Mutations at the interface of a nanobody and a pectinesterase inhibitor domain

The target is a pectinesterase inhibitor domain-containing protein from Thalictrum thalictroides, modelled as: MLESAANIQEQLNSCLDSYLMLVADGYHANEAFNKKDYTGMLVNGQAISAGATKCEDVFKASPSPSYLTDRNLKMAILGQMIATMSTKFN

The binder starts as this nanobody: QVQLVESGGGLVQAGASLRLSCAASGSTFSDDSQRVGWYRQAPGKQRELVAAIFNFRDIINYADSVKGRFTISRDRAKNMVYLQMNSLKPEDTAVYYCNFKGRTGPYYSSSWGQGTQVTVSS

The site is helical. On the target, Leu20, Met21, Val23 and Ala24 form a nonpolar patch bordered by the acidic Asp17 and Asp25 and by Tyr27 and His28, with the stretch from Val43 to Ala50 alongside. Residues are numbered sequentially along each chain, without an antibody scheme.

All structures and binding effects described here are inferred by computation, not observed. Each variant is made from the incumbent, the best design so far, and compared with it. Mutations carry forward only when a variant becomes the incumbent.

1. Phenylalanine 56, which lies in the binder's CDR2 against target Val23, Ala24 and Tyr27, is mutated to methionine. The variant is predicted to bind far worse. No reliable pose emerges, but a flexible chain may be a poor substitute for a flat ring here.

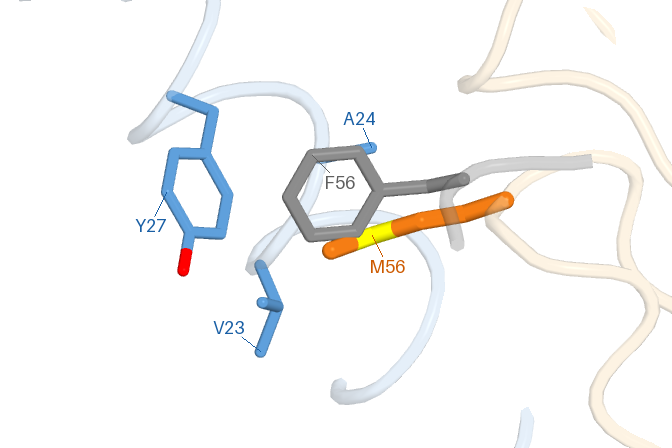
Phenylalanine 56 to methionine, with the old side chain gray, the new one orange, and target Val23, Ala24 and Tyr27 blue. The close-ups each come from a single predicted structure, whose polar contacts are dashed; the discussion ignores those that don't recur across predictions.

2. This variant combines alanine 52 to threonine with lysine 101 to leucine. The alanine grazes target Asp17, while the lysine forms a salt bridge with it. The pair is expected to hurt. Thr52 makes no lasting contact, and Leu101 rests on target Met21. Losing the salt bridge is a plausible cause, although neither mutation is tested alone.

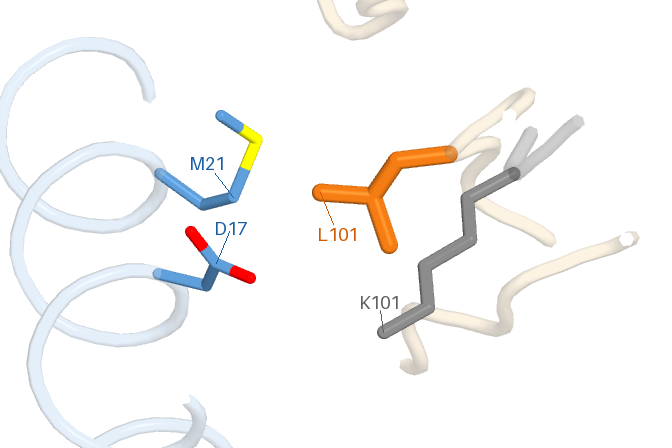
Lysine 101 to leucine, with target Asp17 and Met21.

3. In CDR3, proline 106 to serine replaces a ring that sits against target Gln46 and Ala47. This is predicted to impair binding. The binder's placement becomes uncertain; proline may supply both nonpolar contact and a useful constraint on the loop.

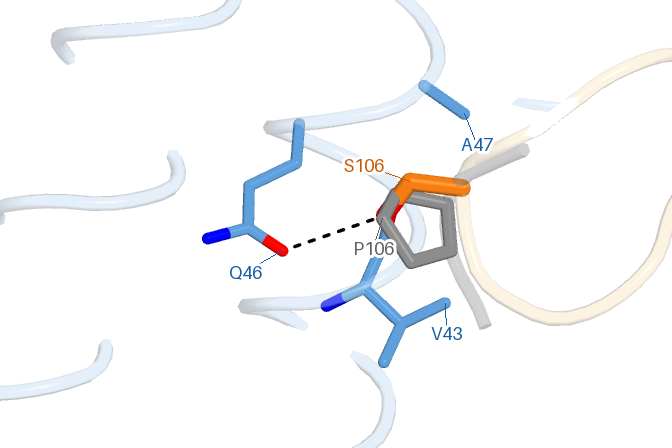
Proline 106 to serine, with target Val43, Gln46 and Ala47.

4. Serine 33 to asparagine is paired with alanine 52 to histidine. The serine only brushes target Met21, Asp25 and His28, as the alanine does Asp17. Together the mutations are predicted to be harmless, without displacing the incumbent. Asn33 hydrogen-bonds to target Asp25, and His52 skims Asp17 and Leu20. Packing lost by binder Phe54 and Asn61 may offset the new bond.

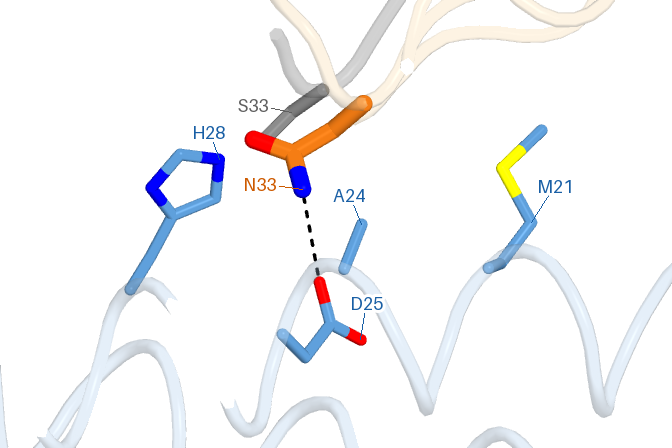
Serine 33 to asparagine, with target Met21, Ala24, Asp25 and His28.

5. Arginine 103 to asparagine alters a CDR3 residue that forms a salt bridge with target Asp25, hydrogen-bonds to Asn44 and leans on Ala47. The mutation is predicted to be very harmful. The complex cannot be modelled with confidence, but asparagine lacks the charge and probably the reach to span these partners.

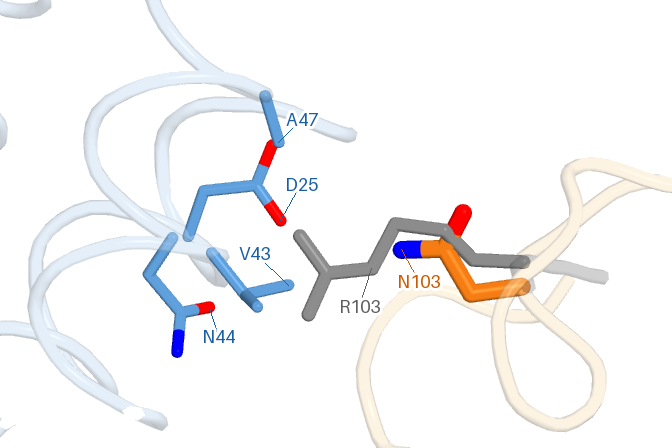
Arginine 103 to asparagine, laid onto the earlier pose, with target Asp25, Val43, Asn44 and Ala47.

6. In CDR1, aspartate 32 to tyrosine changes a residue that touches and hydrogen-bonds to target His28. This is expected to hurt badly. No dependable pose results; the bulky ring may not fit where the small acid sits.

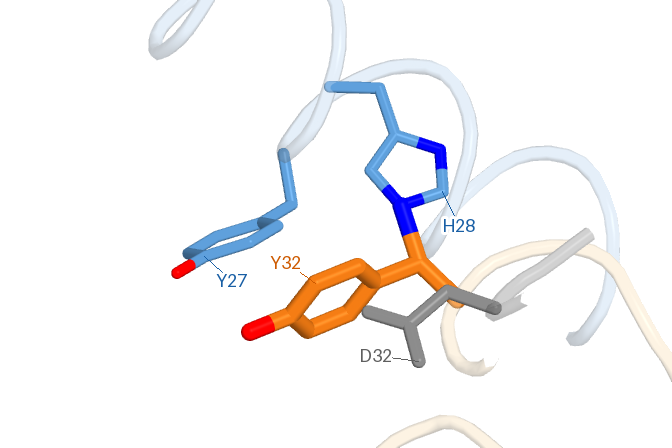
Aspartate 32 to tyrosine, with target Tyr27 and His28.

7. Serine 33 to tyrosine enlarges the neighbouring binder residue, which scarcely reaches target Met21, Asp25 and His28. The variant is predicted to bind better and becomes the incumbent. The pose shifts, and Tyr33 packs against all three and Ala24 while hydrogen-bonding to Asp25. Its ring probably fills space that serine leaves empty.

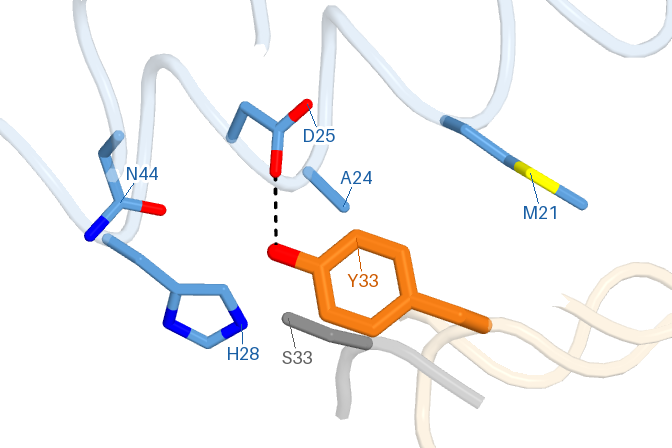
Serine 33 to tyrosine, with target Met21, Ala24, Asp25, His28 and Asn44.

8. Phenylalanine 54 to asparagine changes the CDR2 residue covering target Leu20, Met21 and Ala24. Binding is predicted to be far worse. The new contacts cannot be assigned reliably, but a small amide seems ill suited to this nonpolar patch.

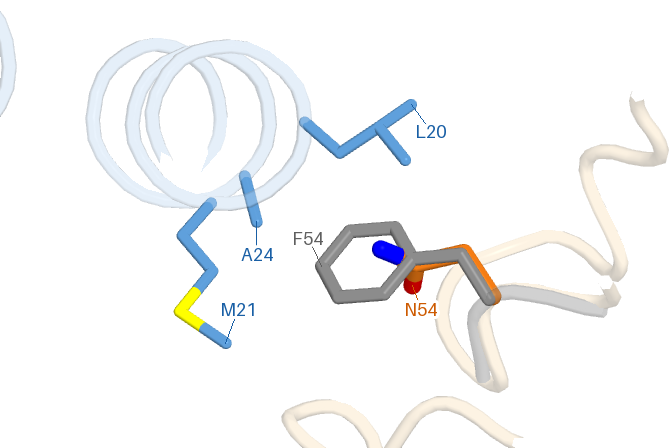
Phenylalanine 54 to asparagine, laid onto the earlier pose, with target Leu20, Met21 and Ala24.

9. Phenylalanine 54 to tyrosine adds a hydroxyl to the same ring over target Leu20, Met21 and Ala24. This is predicted to improve binding and is carried forward. In a shifted pose, Tyr54 lies on target Asp17, Leu20 and Met21 and hydrogen-bonds to Asp17. That bond may outweigh the contacts that binder Tyr33 loses with target Met21 and Asp25.

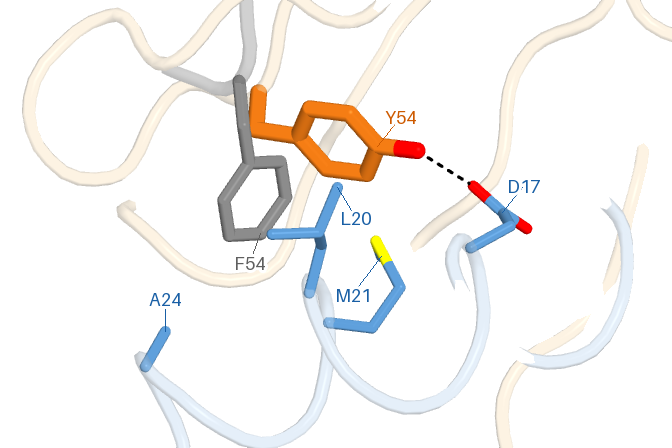
Phenylalanine 54 to tyrosine, with target Asp17, Leu20, Met21 and Ala24.

10. Asparagine 55 to aspartate places a charge at a CDR2 position with no stable target contact. The mutation is predicted to be harmful. Asp55 meets target Ala24, while binder Phe56 loses Val23 and binder Asp32 trades its hydrogen bond to His28 for one involving the backbone. Negative charge may be unwelcome near this acidic face.

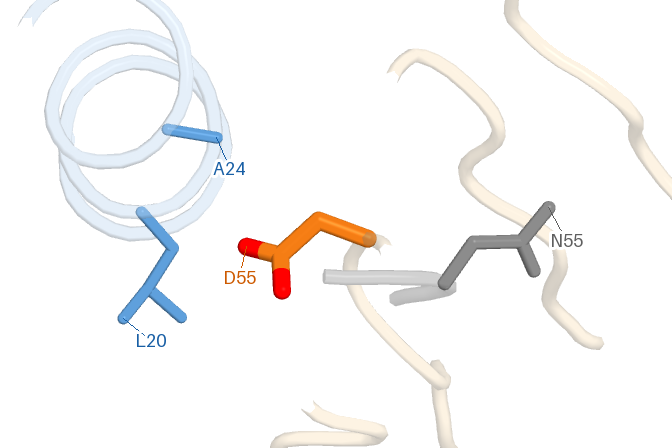
Asparagine 55 to aspartate, with target Leu20 and Ala24.

11. CDR1 receives aspartate 31 to asparagine and arginine 35 to lysine. The aspartate has no steady partner, whereas the arginine forms a salt bridge with target Asp17 and touches Met21. The pair is expected to help, and both enter the incumbent. Lys35 keeps the arginine's contacts and Asn31 remains unengaged, so the contacts do not explain the gain, and neither mutation can be credited alone.

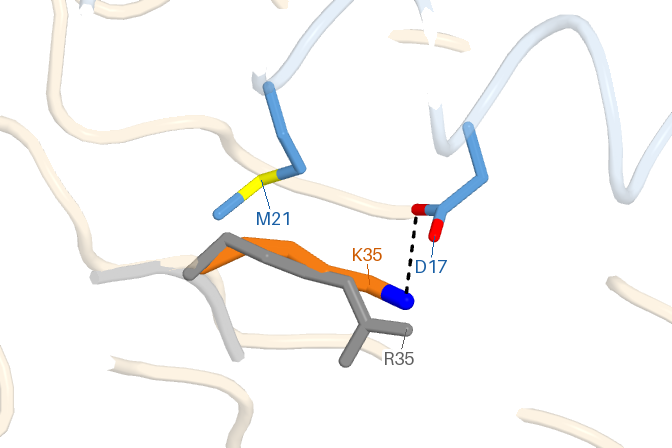
Arginine 35 to lysine, with target Asp17 and Met21.

12. Aspartate 32 to glutamate lengthens the acid that rests on and hydrogen-bonds to target His28. Predicted binding is about the same, and the incumbent stays. Glu32 preserves both interactions, suggesting room for an extra methylene, although binder Tyr33 loses contact with target Ala24.

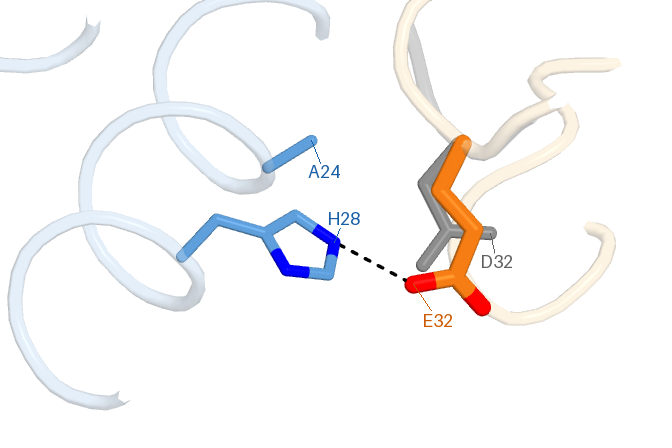
Aspartate 32 to glutamate, with target Ala24 and His28.

13. Tyrosine 54 to aspartate accompanies arginine 57 to phenylalanine. The tyrosine bonds to target Asp17 and covers Leu20 and Met21; the arginine just reaches Tyr27. The variant is predicted to bind far worse and has no trustworthy pose. Replacing a ring with an acid beside target Asp17 could cost packing and add repulsion, though Phe57 may also contribute.

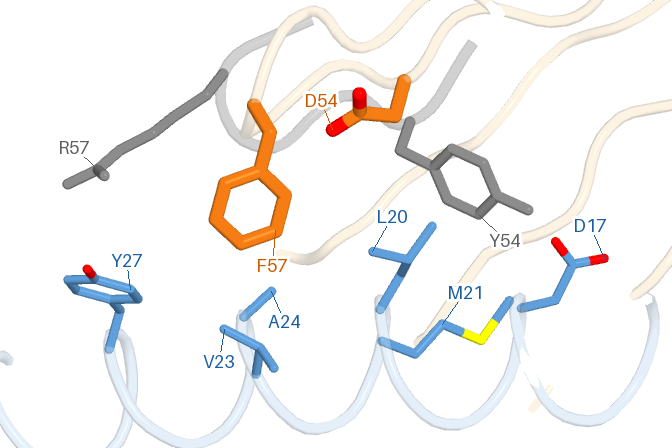
Tyrosine 54 to aspartate and arginine 57 to phenylalanine, with target Asp17, Leu20, Met21, Val23, Ala24 and Tyr27.

14. Tyrosine 54 to phenylalanine restores the starting residue at the position contacting target Asp17, Leu20 and Met21. This is predicted to impair binding greatly. Phe54 retains Leu20 and Met21 but loses Asp17, while binder Tyr33 regains target Met21 and Asp25. Since only the hydroxyl is removed, its hydrogen bond probably matters.

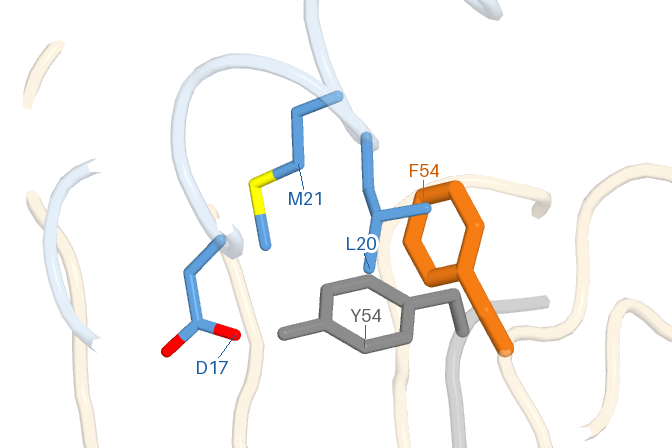
Tyrosine 54 to phenylalanine, with target Asp17, Leu20 and Met21.

15. Phenylalanine 56 to tyrosine is combined with lysine 101 to histidine. The ring lies on target Val23, Ala24 and Tyr27, and the lysine pairs with Asp17. The combination is expected to hurt severely, and its pose is unresolved. A hydroxyl in nonpolar surroundings, a mostly neutral histidine in place of a cation, or both could be responsible.

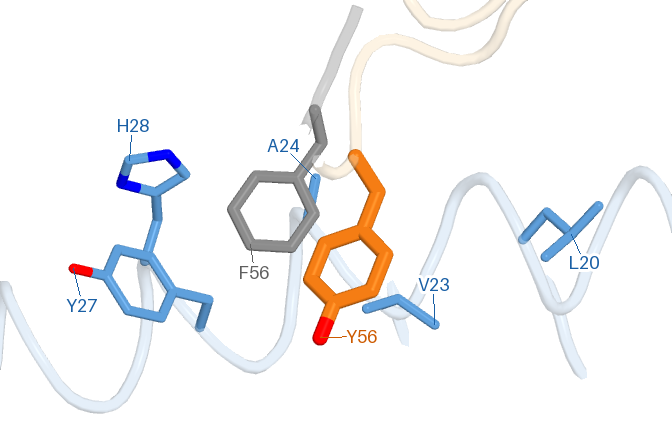
Phenylalanine 56 to tyrosine, laid onto the earlier pose, with target Leu20, Val23, Ala24, Tyr27 and His28.

16. Lysine 35 to asparagine changes a residue that forms a salt bridge with target Asp17 and lies along Met21. The mutation is predicted to be very harmful. Asn35 hardly reaches either, and the binder's framework residues Gln46 and Leu49 lose hydrogen bonds to target Asn7 and Glu10. The position appears to need length and positive charge.

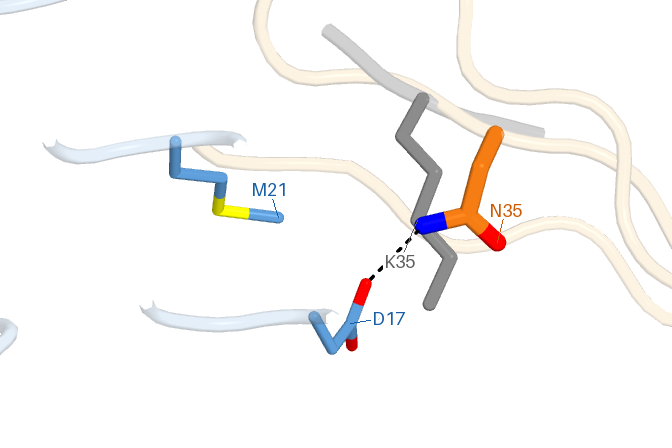
Lysine 35 to asparagine, with target Asp17 and Met21.

17. Glycine 105 to serine adds a small side chain where CDR3 grazes target Val43. This is predicted to be harmless but no improvement, so it is not retained. Ser105 touches Val43 just as lightly, and binder Pro106 gains contact with target Ala47. The position seems peripheral.

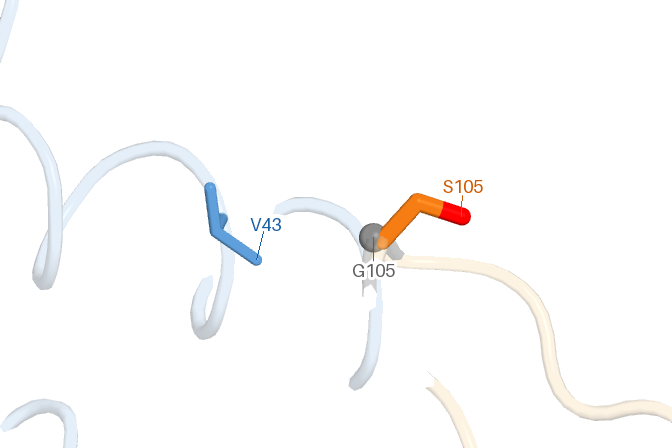
Glycine 105 to serine, with target Val43.

18. Phenylalanine 56 to threonine comes with proline 106 to valine. The phenylalanine covers target Val23, Ala24 and Tyr27, and the proline meets target Val43 and Gln46. The variant is predicted to bind much worse. It has no reliable placement; lost aromatic surface and a looser CDR3 are both plausible causes.

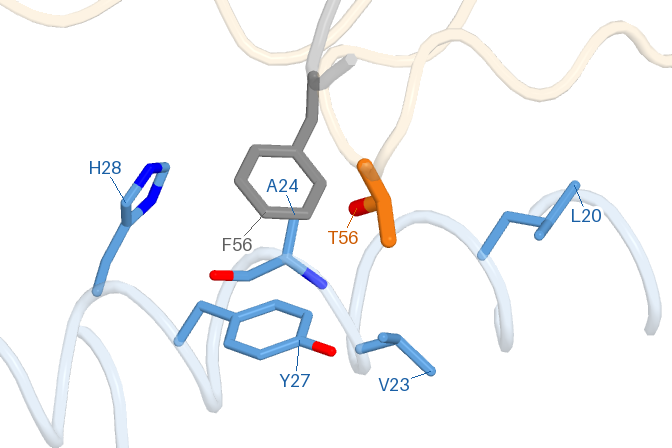
Phenylalanine 56 to threonine, with target Leu20, Val23, Ala24, Tyr27 and His28.

19. Lysine 35 to isoleucine joins phenylalanine 56 to tryptophan. The lysine engages target Asp17 and Met21, and the phenylalanine Val23, Ala24 and Tyr27. Together the mutations are predicted to impair binding sharply. Ile35 keeps Met21 without the salt bridge, and Trp56 keeps Ala24 and Tyr27 without Val23. Either loss may contribute.

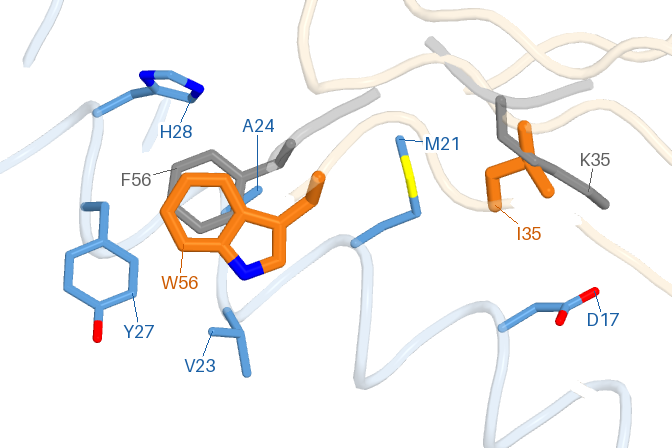
Lysine 35 to isoleucine and phenylalanine 56 to tryptophan, with target Asp17, Met21, Val23, Ala24, Tyr27 and His28.

The best design is variant 11, carrying aspartate 31 to asparagine, serine 33 to tyrosine, arginine 35 to lysine and phenylalanine 54 to tyrosine. It is predicted to bind far better than the start, through a confidently modelled interface.

Its sequence is: QVQLVESGGGLVQAGASLRLSCAASGSTFSNDYQKVGWYRQAPGKQRELVAAIYNFRDIINYADSVKGRFTISRDRAKNMVYLQMNSLKPEDTAVYYCNFKGRTGPYYSSSWGQGTQVTVSS

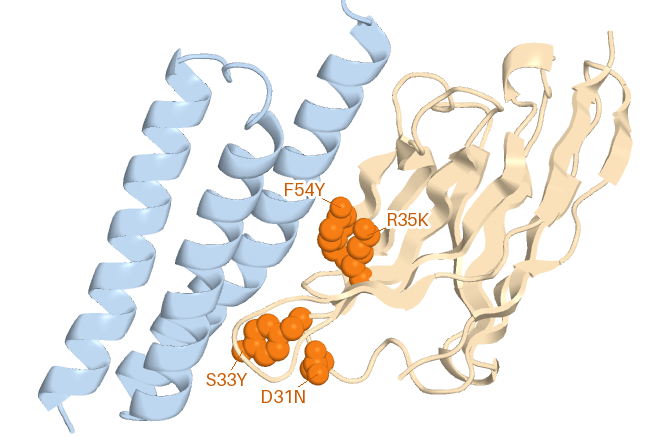
The final complex, with the target pale blue, the binder pale orange and side chains that differ from the start as orange spheres.

The predictions favor a binder that covers the target's nonpolar patch with aromatic rings. Tyrosine suits binder position 33, where it finally lies on target Ala24 and His28 and hydrogen-bonds to Asn44. It also suits position 54, where it covers Leu20 and Met21 and bonds to Asp17. At position 56, every variant that replaces phenylalanine is predicted to bind far worse, although only methionine is tested alone.

Around these rings, the predictions favor long cations facing the target's acids: binder Lys35 and Lys101 at Asp17, and binder Arg103 at Asp25. They accept aspartate or glutamate at binder position 32, beside target His28, and prefer proline at 106. They disfavor short or uncharged replacements for the cations, small polar residues in place of the CDR2 rings, tyrosine at 32 and an added acid at 55.